# Redesigning a Minibinder Against Immunity Protein 22, One Candidate at a Time

The target was Immunity protein 22 from a Chitinophagaceae bacterium; the sequence used may be one domain of a longer protein. Bacterial immunity proteins typically protect cells from toxins made by themselves or their kin.

Target sequence: MTQLSAFWLARFDNEQDLINYIEYHHDAAGNATCPFDAALGGHGYDADYLECVYTDPEDLVHETGDFSYAEHFGAALQEKVQAIGGEWNTLLMLTARKGAYNDFLFGAEPAESPAPHLRFVESFVYEVTEQEDGIN

The site combined three neighboring pieces of the target: a helix contributing Glu15, Gln16, Leu18, Ile19 and Ile22; a strand running from Leu50 to Thr55; and a second helix with Glu58, Asp59 and Glu63. Loop residues, among them Glu23, Asp48, Asp56 and Asp66, filled the gaps. The surface was thus partly greasy and markedly acidic.

The binder was a minibinder of 92 residues.

Starting binder sequence: MLLKGEKLKITNKEYDEENKSLKIEMESKEGIKLTIEVKDNKLSIRQKGPLNFEIKISVSKEEKEKIIEELLESKEGIKEFLEKYGFDVEIV

Modelled complex:
Amino acid sequence: MTQLSAFWLARFDNEQDLINYIEYHHDAAGNATCPFDAALGGHGYDADYLECVYTDPEDLVHETGDFSYAEHFGAALQEKVQAIGGEWNTLLMLTARKGAYNDFLFGAEPAESPAPHLRFVESFVYEVTEQEDGIN
Amino acid sequence: MLLKGEKLKITNKEYDEENKSLKIEMESKEGIKLTIEVKDNKLSIRQKGPLNFEIKISVSKEEKEKIIEELLESKEGIKEFLEKYGFDVEIV
């Protein structure tokens, strides 16, 4: 099964600002929206496949191995994060499966924004087995 | 999305008075897990499902001791602590 994990670095002044960025809220019309979904093009990503870490900037590079499926990309992700450098306190991962959840990520342009300071890192494409997925 | 209105049951509580570390594991009926850990001058709050989310920040020795005291006091103390980080839950 073909999967993709897309990664972004971000910087928030506090954890509540991160929560406000990724958490869906209902607008006046009752639609669920959030700023991160808007930054991705308003596709309505499935938050079950969003993972994020909010930590001290000096520790962020050491958290790259704690994401789901990190055996496929963790070393490459860590090298990319180190090479980018800077004062990032957040790492966001959104996972897609081809022909299934968050499929738009296979064709999407990277989202970046100066506010919040959102920097695209890379999308990693990899294959998962039925055993690795934990679904039978 | 962060837990809103969920009822969580404490499934594990480990306090090490010598090292001043505390771990509280909680779970909803749906299998959503929330873990609070205070160790090595770090506060970690981790949610598994439907959103996988972790806060992991440095805390001073004074902050650590206040957090541990609040979390050990009562289920209401745990609820109030989690509200500071955007979680709106009931501890059952």
């Amino acid at each position: 099964m073909t999967q993709l994990s897309a990664f972004w670095l971000a910087r928030f002044d506090n954890e509540q600002d991160l929560i406000n960025y990724i958490e869906y809220h209902h607008d006046a019309a009752g639609n669920a929206t959030c700023p991160f979904d808007a930054a991705l093009g308003g596709h309505g990503y499935d938050a079950d496949y969003l993972e994020c870490v909010y930590t001290d900037p000096e520790d962020l590079v050491h958290e790259t191995g704690d994401f789901s499926y990190a055996e496929h990309f963790g070393a490459a992700l860590q090298e990319k994060v180190q090479a980018i450098g800077g004062e990032w306190n957040t790492l966001l991962m959104l996972t897609a499966r081809k022909g299934a959840y968050n499929d738009f990520l296979f064709g999407a342009e990277p989202a970046e924004s100066p506010a919040p300071h959102l920097r695209f890192v890379e999308s990693f494409v990899y294959e998962v087995t039925e055993q690795e997925d934990g679904i039978n | 999305m962060l837990l809103k209105g969920e009822k969580l049951k404490i499934t594990n509580k480990e306090y090490d008075e010598e090292n001043k570390s505390l771990k509280i594991e909680m779970e909803s009926k749906e299998g959503i897990k929330l873990t609070i850990e205070v160790k090595d001058n770090k506060l970690s709050i981790r949610q598994k499902g439907p959103l996988n989310f972790e806060i992991k920040i440095s805390v001073s020795k004074e902050e650590k001791e206040k957090i541990i005291e609040e979390l050990l006091e009562s289920k209401e103390g745990i609820k109030e602590f989690l509200e500071k980080y955007g979680f709106d839950v009931e501890i059952v």

Every structure and every outcome below was computed by a prediction model; nothing was measured in an assay.

In the starting design, the binder's fifth strand, residues 52 to 58, lay beside the target strand and paired with it backbone to backbone. Binder Phe53 covered the target's Leu18, Ile19 and Cys52, while binder Lys42 and Lys56 formed salt bridges with the target's Asp59 and Glu63. Each candidate below carried one or more mutations and was compared with the template, meaning the best design so far.

## 1. K56E

This candidate changed Lys56, in the middle of the binder's fifth strand, to glutamate. It ranked far worse than the starting design, which remained the template. Lys56 had paired through its backbone with the target's Tyr54 and Thr55, and its side chain had formed a salt bridge with the target's Glu63. With glutamate, the model no longer settled on a dependable placement. A likely reason is charge: the mutation set a negative side chain where the target was already negative.

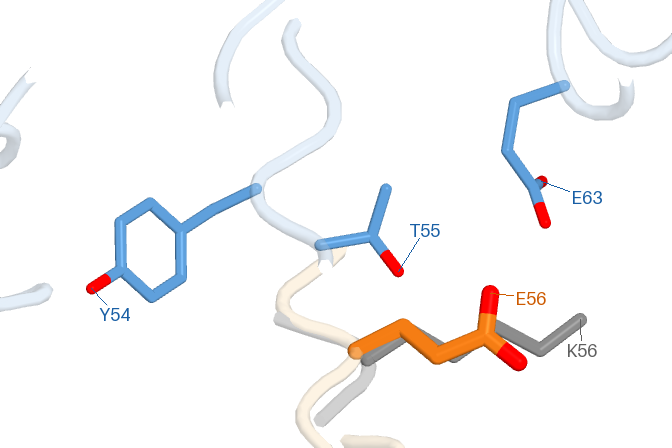
K56E, with the old side chain in gray, the new one in orange and the target's Tyr54, Thr55 and Glu63 in blue. Each close-up shows one of several predicted models, with close polar atoms joined by dashes; only those that persist from model to model count as bonds in the text.

## 2. K4S

Here Lys4, in a loop near the start of the binder, became serine. Predicted affinity was about the same, and the template was kept. Neither side chain held a steady contact with the target, which probably explains the small effect. The one difference nearby was that binder Met1 now rested against the target's Glu23.

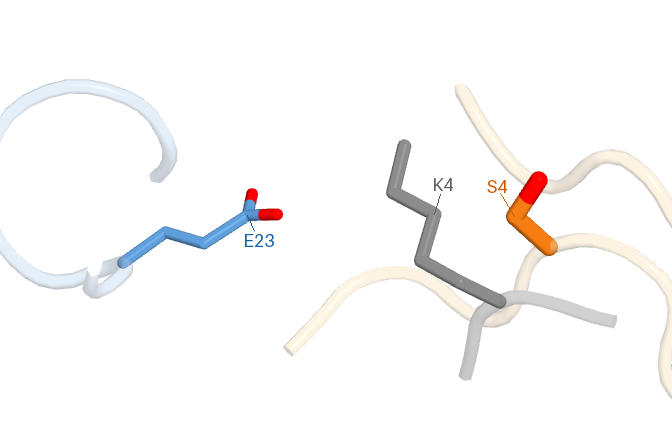
K4S, shown near the target's Glu23.

## 3. F53M/E54P/I55W

Three adjacent mutations fell in the binder's fifth strand: Phe53 to methionine, Glu54 to proline and Ile55 to tryptophan. Predicted binding was far weaker, so the template did not change. Before, Phe53 had covered the target's Leu18, Ile19 and Cys52, Glu54 had paired by backbone with Cys52 and Tyr54, and Ile55 had sat against Glu15. Afterward the model gave no reliable arrangement for any of the three. Proline fits poorly into a paired strand and may have contributed, but the candidate could not separate the mutations.

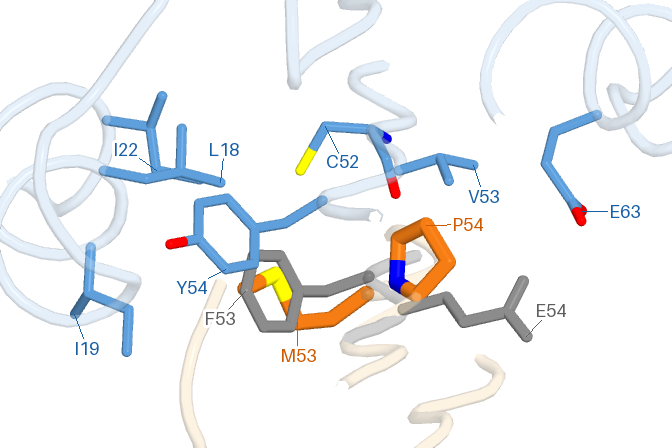
F53M and E54P, laid onto the earlier design's pose, near the target's Leu18, Ile19, Ile22, Cys52, Val53, Tyr54 and Glu63.

## 4. G86H

Gly86, in a loop just after the binder's second helix, was changed to histidine. The candidate ranked level with the template, which stayed in place. Glycine had only grazed the target's Gln16; histidine lay against both Glu15 and Gln16 and hydrogen-bonded to the latter. The contacts do not explain why this apparent improvement brought no predicted gain.

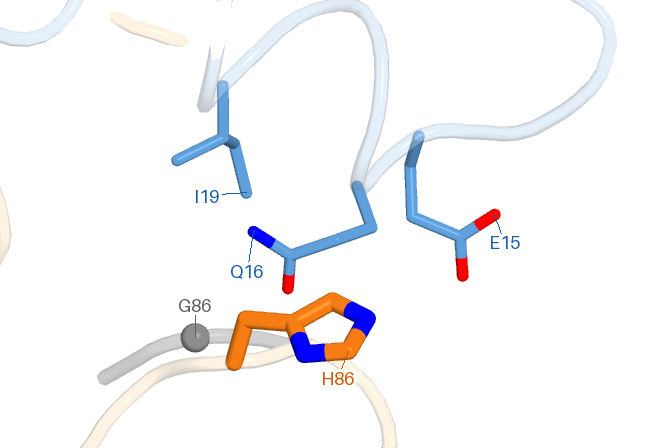
G86H, beside the target's Glu15, Gln16 and Ile19.

## 5. S58F

Ser58, at the far end of the binder's fifth strand, became phenylalanine. This candidate ranked worse, and the template was retained. Serine had met the target's Asp56 through a backbone hydrogen bond and a further hydrogen bond. With phenylalanine the model lost confidence in the placement. One plausible reason is polarity, since a greasy ring cannot hydrogen-bond to an acidic partner as serine can.

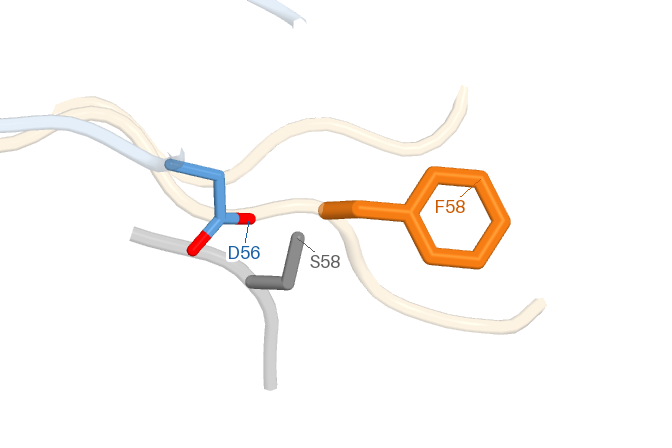
S58F, next to the target's Asp56.

## 6. N52Y

Asn52, which opens the binder's fifth strand, was replaced by tyrosine. Predicted affinity barely moved, and the template carried on unchanged. Asn52 had sat against the target's Glu51 and paired by backbone with Cys52. The binder shifted to fit the larger tyrosine, which touched Glu51, Val53, Asp66 and Phe67 but no longer showed that pairing. Binder Arg46 gained a salt bridge with the target's Asp66, and binder Leu51 reached Asp48 and Tyr49, while binder Ile55 lost Glu15. The gains and losses may simply have offset each other.

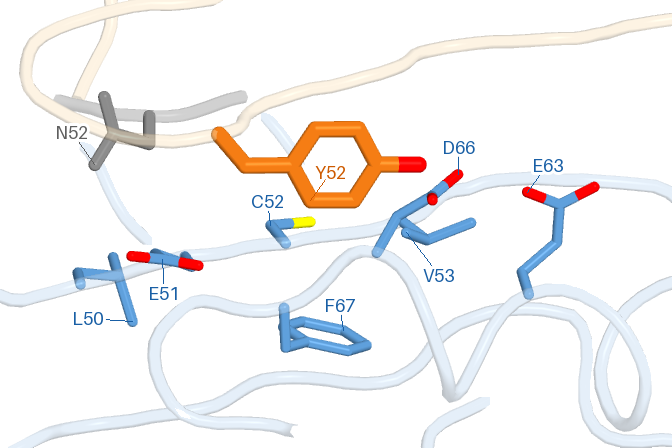
N52Y, among the target's Leu50, Glu51, Cys52, Val53, Glu63, Asp66 and Phe67.

## 7. Y85W

Tyr85, on the binder's second helix, was changed to tryptophan. Predicted binding was far stronger, and this candidate became the new template. Tyrosine had only brushed the target's Glu15, whereas tryptophan lay firmly against it. The wider aromatic side chain probably covered more of that residue. Still, one improved contact is a thin explanation for so large a predicted gain.

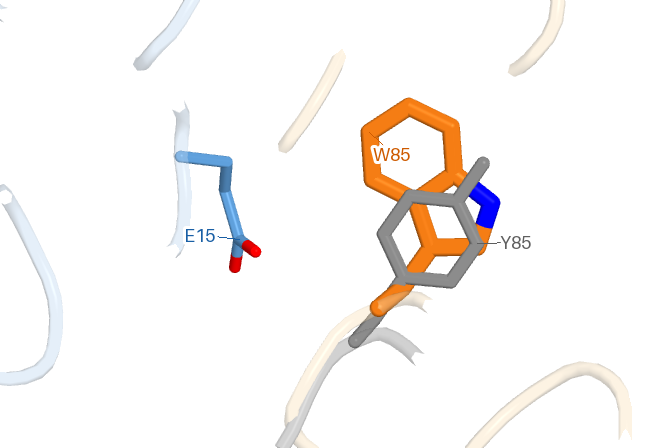
Y85W, against the target's Glu15.

## 8. K9E/P50G/F53L

This candidate joined K9E on the binder's first strand, P50G in the loop before the fifth strand, and F53L within that strand. It ranked about the same as the Trp85 template, which was kept. Residue 9 had no steady contact with either side chain, and residue 50 touched the target's Ala47 and Asp48 only lightly in both versions. Phe53 had spread over Glu15, Leu18, Ile19, Ile22 and Cys52; the smaller leucine kept only Ile19 and Cys52. Elsewhere, the side chain of binder Asn52 gained hydrogen bonds to the backbone of the target's Asp48 and Leu50, and binder Leu51 settled on Ile22, but binder Met1 lost its backbone hydrogen bond to Glu23. The new contacts may have compensated for the lost greasy coverage.

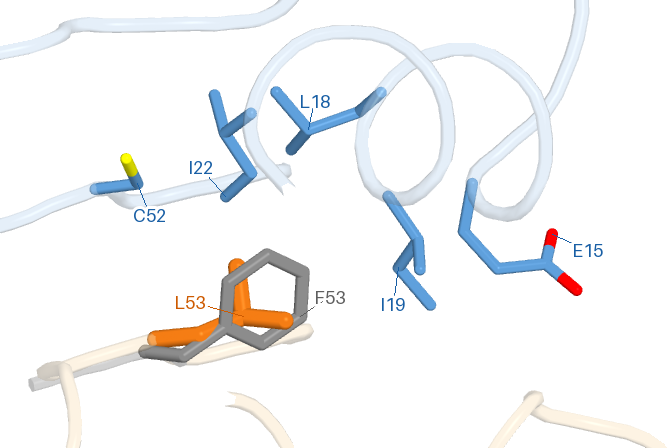
F53L, facing the target's Glu15, Leu18, Ile19, Ile22 and Cys52.

## 9. L51P

Leu51, in the loop leading into the binder's fifth strand, became proline. Predicted affinity decreased sharply, and the template stood. Both side chains made the same light contacts with the target's Ile22, Ala47 and Leu50, and the only listed loss was binder Met1's backbone hydrogen bond to Glu23. Contacts alone do not account for the drop. Proline's stiff backbone may have suited this stretch badly.

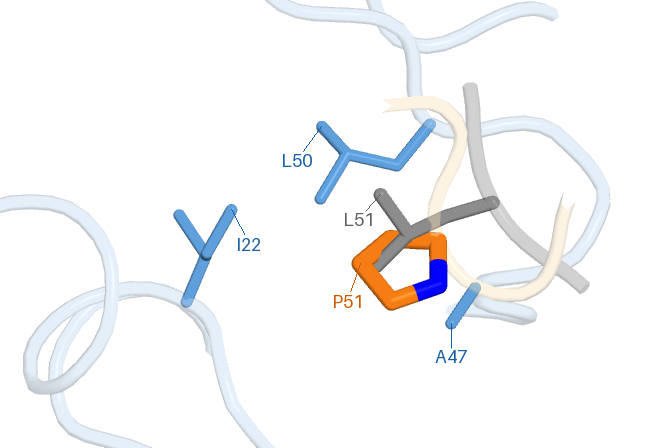
L51P, near the target's Ile22, Ala47 and Leu50.

## 10. I55H/S58Y/W85K

Two mutations fell on the binder's fifth strand, Ile55 to histidine and Ser58 to tyrosine, while a third turned Trp85 on the second helix into lysine. The candidate ranked far worse and left the template as it was. In the template, Ile55 and Trp85 had both rested on the target's Glu15, and Ser58 had hydrogen-bonded to Asp56. None of the replacements was placed with confidence. Losing two greasy side chains near Glu15 may have hurt, but the three effects cannot be told apart.

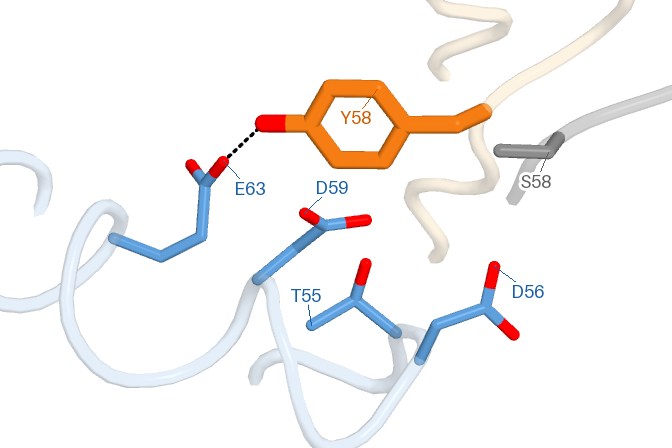
S58Y, near the target's Thr55, Asp56, Asp59 and Glu63.

## 11. M1S/F53L/E54K

This candidate combined M1S at the start of the binder with F53L and E54K in its fifth strand. It ranked better and became the new template. Ser1 kept the backbone hydrogen bond to the target's Glu23. Leu53 touched only Cys52, far less than Phe53 had covered. Residue 54 kept its backbone pairing with Cys52 and Tyr54, but a glutamate crowded by the target's like-charged Glu63 had given way to a lysine forming salt bridges with Glu63 and Asp66. Binder Arg46 also gained a salt bridge with Asp66. The charge reversal is the likeliest source of the predicted gain, though no candidate tested it alone.

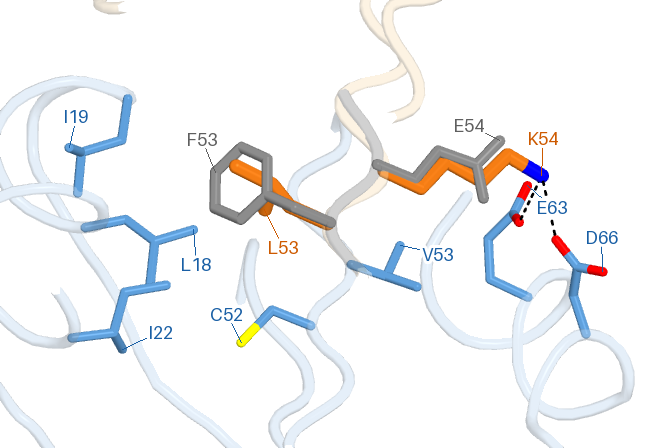
F53L and E54K, among the target's Leu18, Ile19, Ile22, Cys52, Val53, Glu63 and Asp66.

## 12. I55H/S58H/G86L

Histidine replaced both Ile55 and Ser58 on the binder's fifth strand, and leucine replaced Gly86 in the loop after the second helix. Predicted binding was far weaker, so the template held. His55 stayed against the target's Glu15 and hydrogen-bonded to it, but lost Tyr54. His58 kept its backbone hydrogen bond to Asp56, and Leu86 made only glancing contacts. Binder Ser1 lost Glu23, binder Lys42 lost its salt bridge with Asp56, and binder Asn52 exchanged backbone pairing with Leu50 for side-chain hydrogen bonds to the backbone of Asp48 and Leu50. These scattered losses may have added up; the blame cannot be assigned to one mutation.

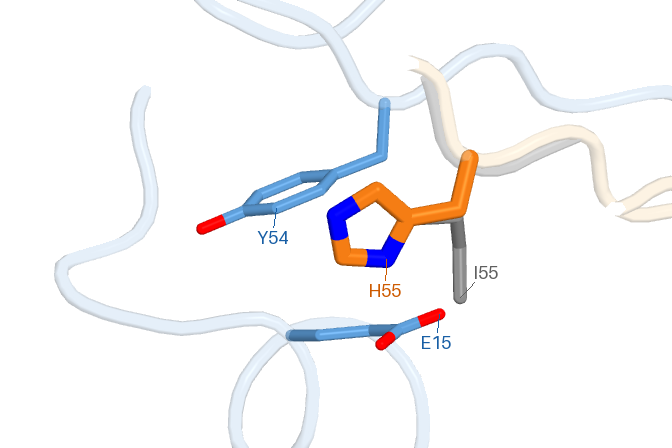
I55H, beside the target's Glu15 and Tyr54.

## 13. K4R/K42E/K56R

Three lysines changed here: Lys4 in an early loop and Lys56 in the fifth strand became arginine, and Lys42 in the fourth strand became glutamate. This candidate ranked worse, and the template was not replaced. Arg4 kept the salt bridge with the target's Glu23 that Lys4 had formed in this template, and added a side-chain hydrogen bond to the backbone of Tyr24. Arg56 preserved all of Lys56's contacts. Glu42, however, gave up salt bridges with Asp56 and Asp59 and sat near Asp59 with a matching charge. That repulsion is the most likely cause, though the mutations were not separated.

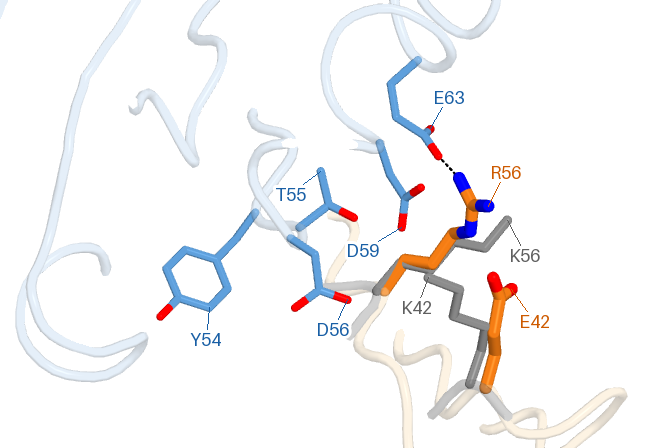
K42E and K56R, near the target's Tyr54, Thr55, Asp56, Asp59 and Glu63.

## 14. K4F/K54G/I57T

Lys4 became phenylalanine, while in the binder's fifth strand Lys54 became glycine and Ile57 became threonine. Predicted affinity fell by a large margin, and the template remained. Phe4 lost the salt bridge with the target's Glu23. Gly54 kept the backbone pairing but gave up salt bridges with Glu63 and Asp66, and binder Arg46 lost Asp66 too. Thr57 let go of Tyr54, on which Ile57 had rested. The combined loss of charge pairing and greasy contact probably mattered, in proportions that remain unknown.

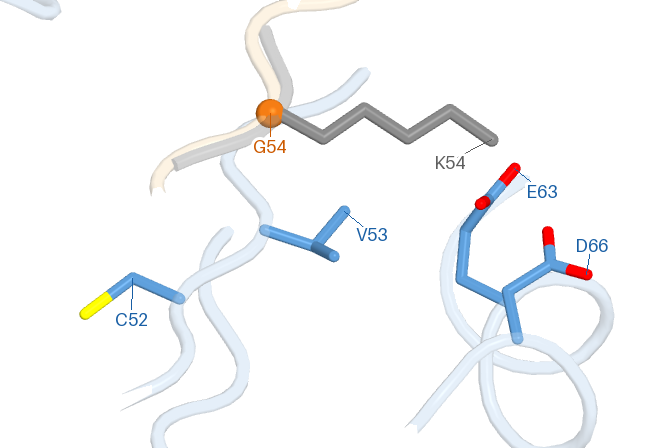
K54G, near the target's Cys52, Val53, Glu63 and Asp66.

## 15. K54I/I55L/I57K

All three mutations lay in the binder's fifth strand: Lys54 to isoleucine, Ile55 to leucine and Ile57 to lysine. The candidate ranked worse than the template, which was kept. Ile54 retained the backbone pairing and touched the target's Val53 and Asp66, but formed no salt bridge. Leu55 kept Tyr54 and lost Glu15, while Lys57 lost Tyr54. Binder Lys42 moved its salt bridge from Asp56 to Glu63, and binder Arg46 lost Asp66. Fewer opposite charges facing the acidic patch may explain part of the decline.

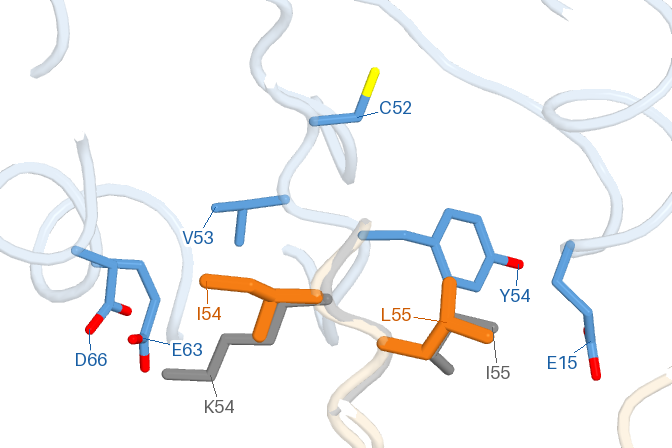
K54I and I55L, among the target's Glu15, Cys52, Val53, Tyr54, Glu63 and Asp66.

## 16. S1R/S58R/G86N

Arginine replaced Ser1 at the binder's start and Ser58 at the end of its fifth strand, and asparagine replaced Gly86. Predicted binding was much the same, and the template stayed. Arg1 kept the backbone hydrogen bond to the target's Glu23. Arg58 kept the one to Asp56 and added salt bridges with Glu58 and Asp59. Asn86 hydrogen-bonded to Glu15 and Gln16. Against this, binder Lys42 lost its salt bridge with Asp56, which may have offset part of the gain.

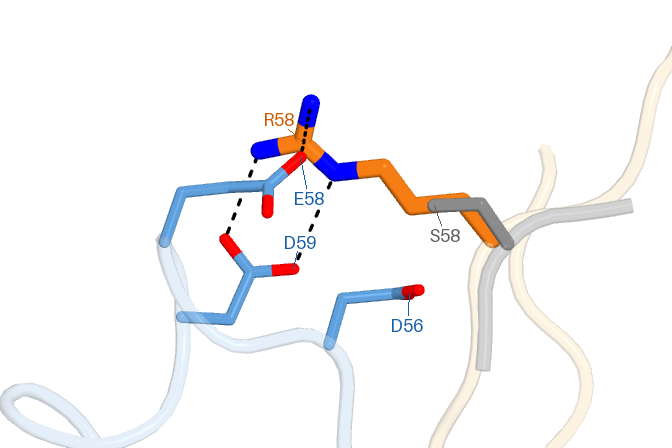
S58R, reaching the target's Asp56, Glu58 and Asp59.

## 17. I57E

A single mutation turned Ile57, near the end of the binder's fifth strand, into glutamate. It ranked worse, and the template was unchanged. Ile57 had rested on the target's Tyr54; Glu57 lost that contact and came near Glu15, which carries the same charge. Both the lost greasy contact and the repulsion fit the weaker prediction, even though binder Asn52 gained side-chain hydrogen bonds to the backbone of Asp48 and Leu50.

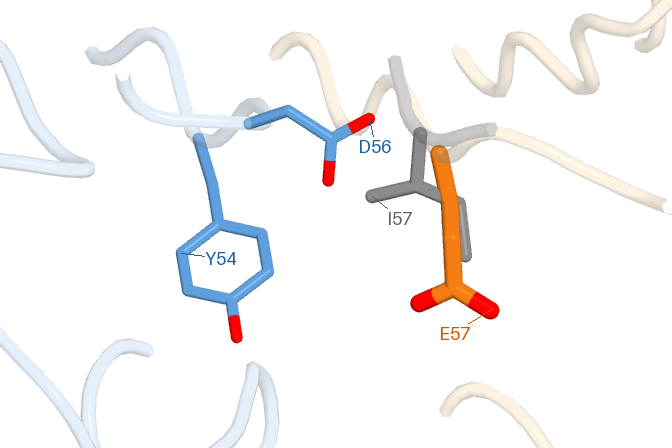
I57E, near the target's Tyr54 and Asp56.

## 18. P50G/I57L/S58R

This candidate brought together P50G in the loop before the fifth strand with I57L and S58R near that strand's end. It ranked better and became the new template. Gly50 made the same light contacts as proline. Leu57 kept the target's Tyr54 and added Thr55. Arg58 again formed salt bridges with Glu58 and Asp59, and binder Lys42 again lost Asp56. Asn52 gained side-chain hydrogen bonds to the backbone of Asp48 and Leu50, and Lys54 touched Val53. Better greasy contact and added positive charge both fit the result, but their shares are unknown.

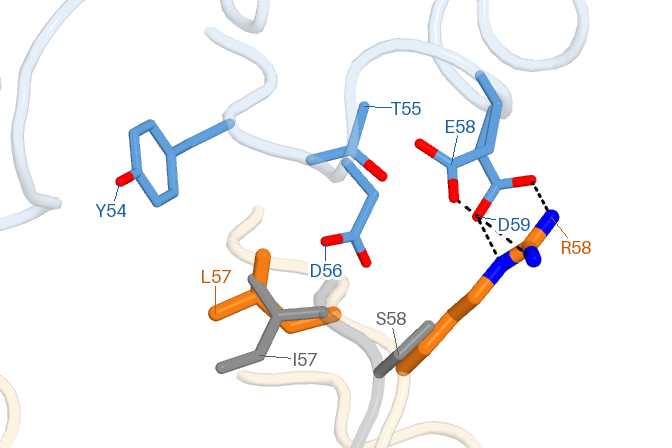
I57L and S58R, near the target's Tyr54, Thr55, Asp56, Glu58 and Asp59.

## The final design

The last candidate was the best overall. It ranked far better than the starting design, and its interface was predicted with confidence.

Final binder sequence: SLLKGEKLKITNKEYDEENKSLKIEMESKEGIKLTIEVKDNKLSIRQKGGLNLKIKLRVSKEEKEKIIEELLESKEGIKEFLEKWGFDVEIV

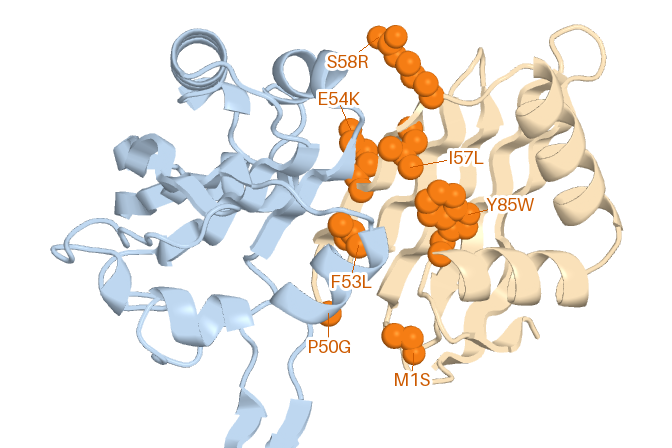
The whole final complex, with the target in pale blue, the binder in pale orange and the side chains that differ from the start as orange spheres.

## What this target wants from a binder

The predictions favored a binder whose fifth strand pairs with the target's strand from Leu50 to Tyr54 and whose side chains answer the acidic surface around it. Positive charge was the clearest theme. Lys56 faced the target's Glu63, and reversing its charge alone was predicted to be very damaging; arginine kept the same contacts, though only in a mixed candidate that ranked worse. Lysine at 54, facing Glu63 and Asp66, arrived with a predicted gain, while glycine and isoleucine there appeared in weaker combinations. Lys42 also seemed best left positive.

Greasy side chains suited other positions. At 57, isoleucine or leucine rested on the target's Tyr54; glutamate alone ranked worse, and threonine and lysine appeared in losing combinations. Ile55 bridged Glu15 and Tyr54, and every candidate that changed it ranked lower, always alongside other mutations. At 85, tryptophan against Glu15 gave the largest predicted gain from a single mutation. Leucine sufficed at 53 despite touching less than phenylalanine.

Position 58 accepted serine or arginine, but phenylalanine alone was predicted to weaken binding. Positions 4, 52 and 86 each tolerated at least one single mutation with little predicted effect, so they offered less leverage. The predictions advised against negative charge facing the acidic patch, and against proline at 51; proline at 54 is also suspect, though it was tried only in combination.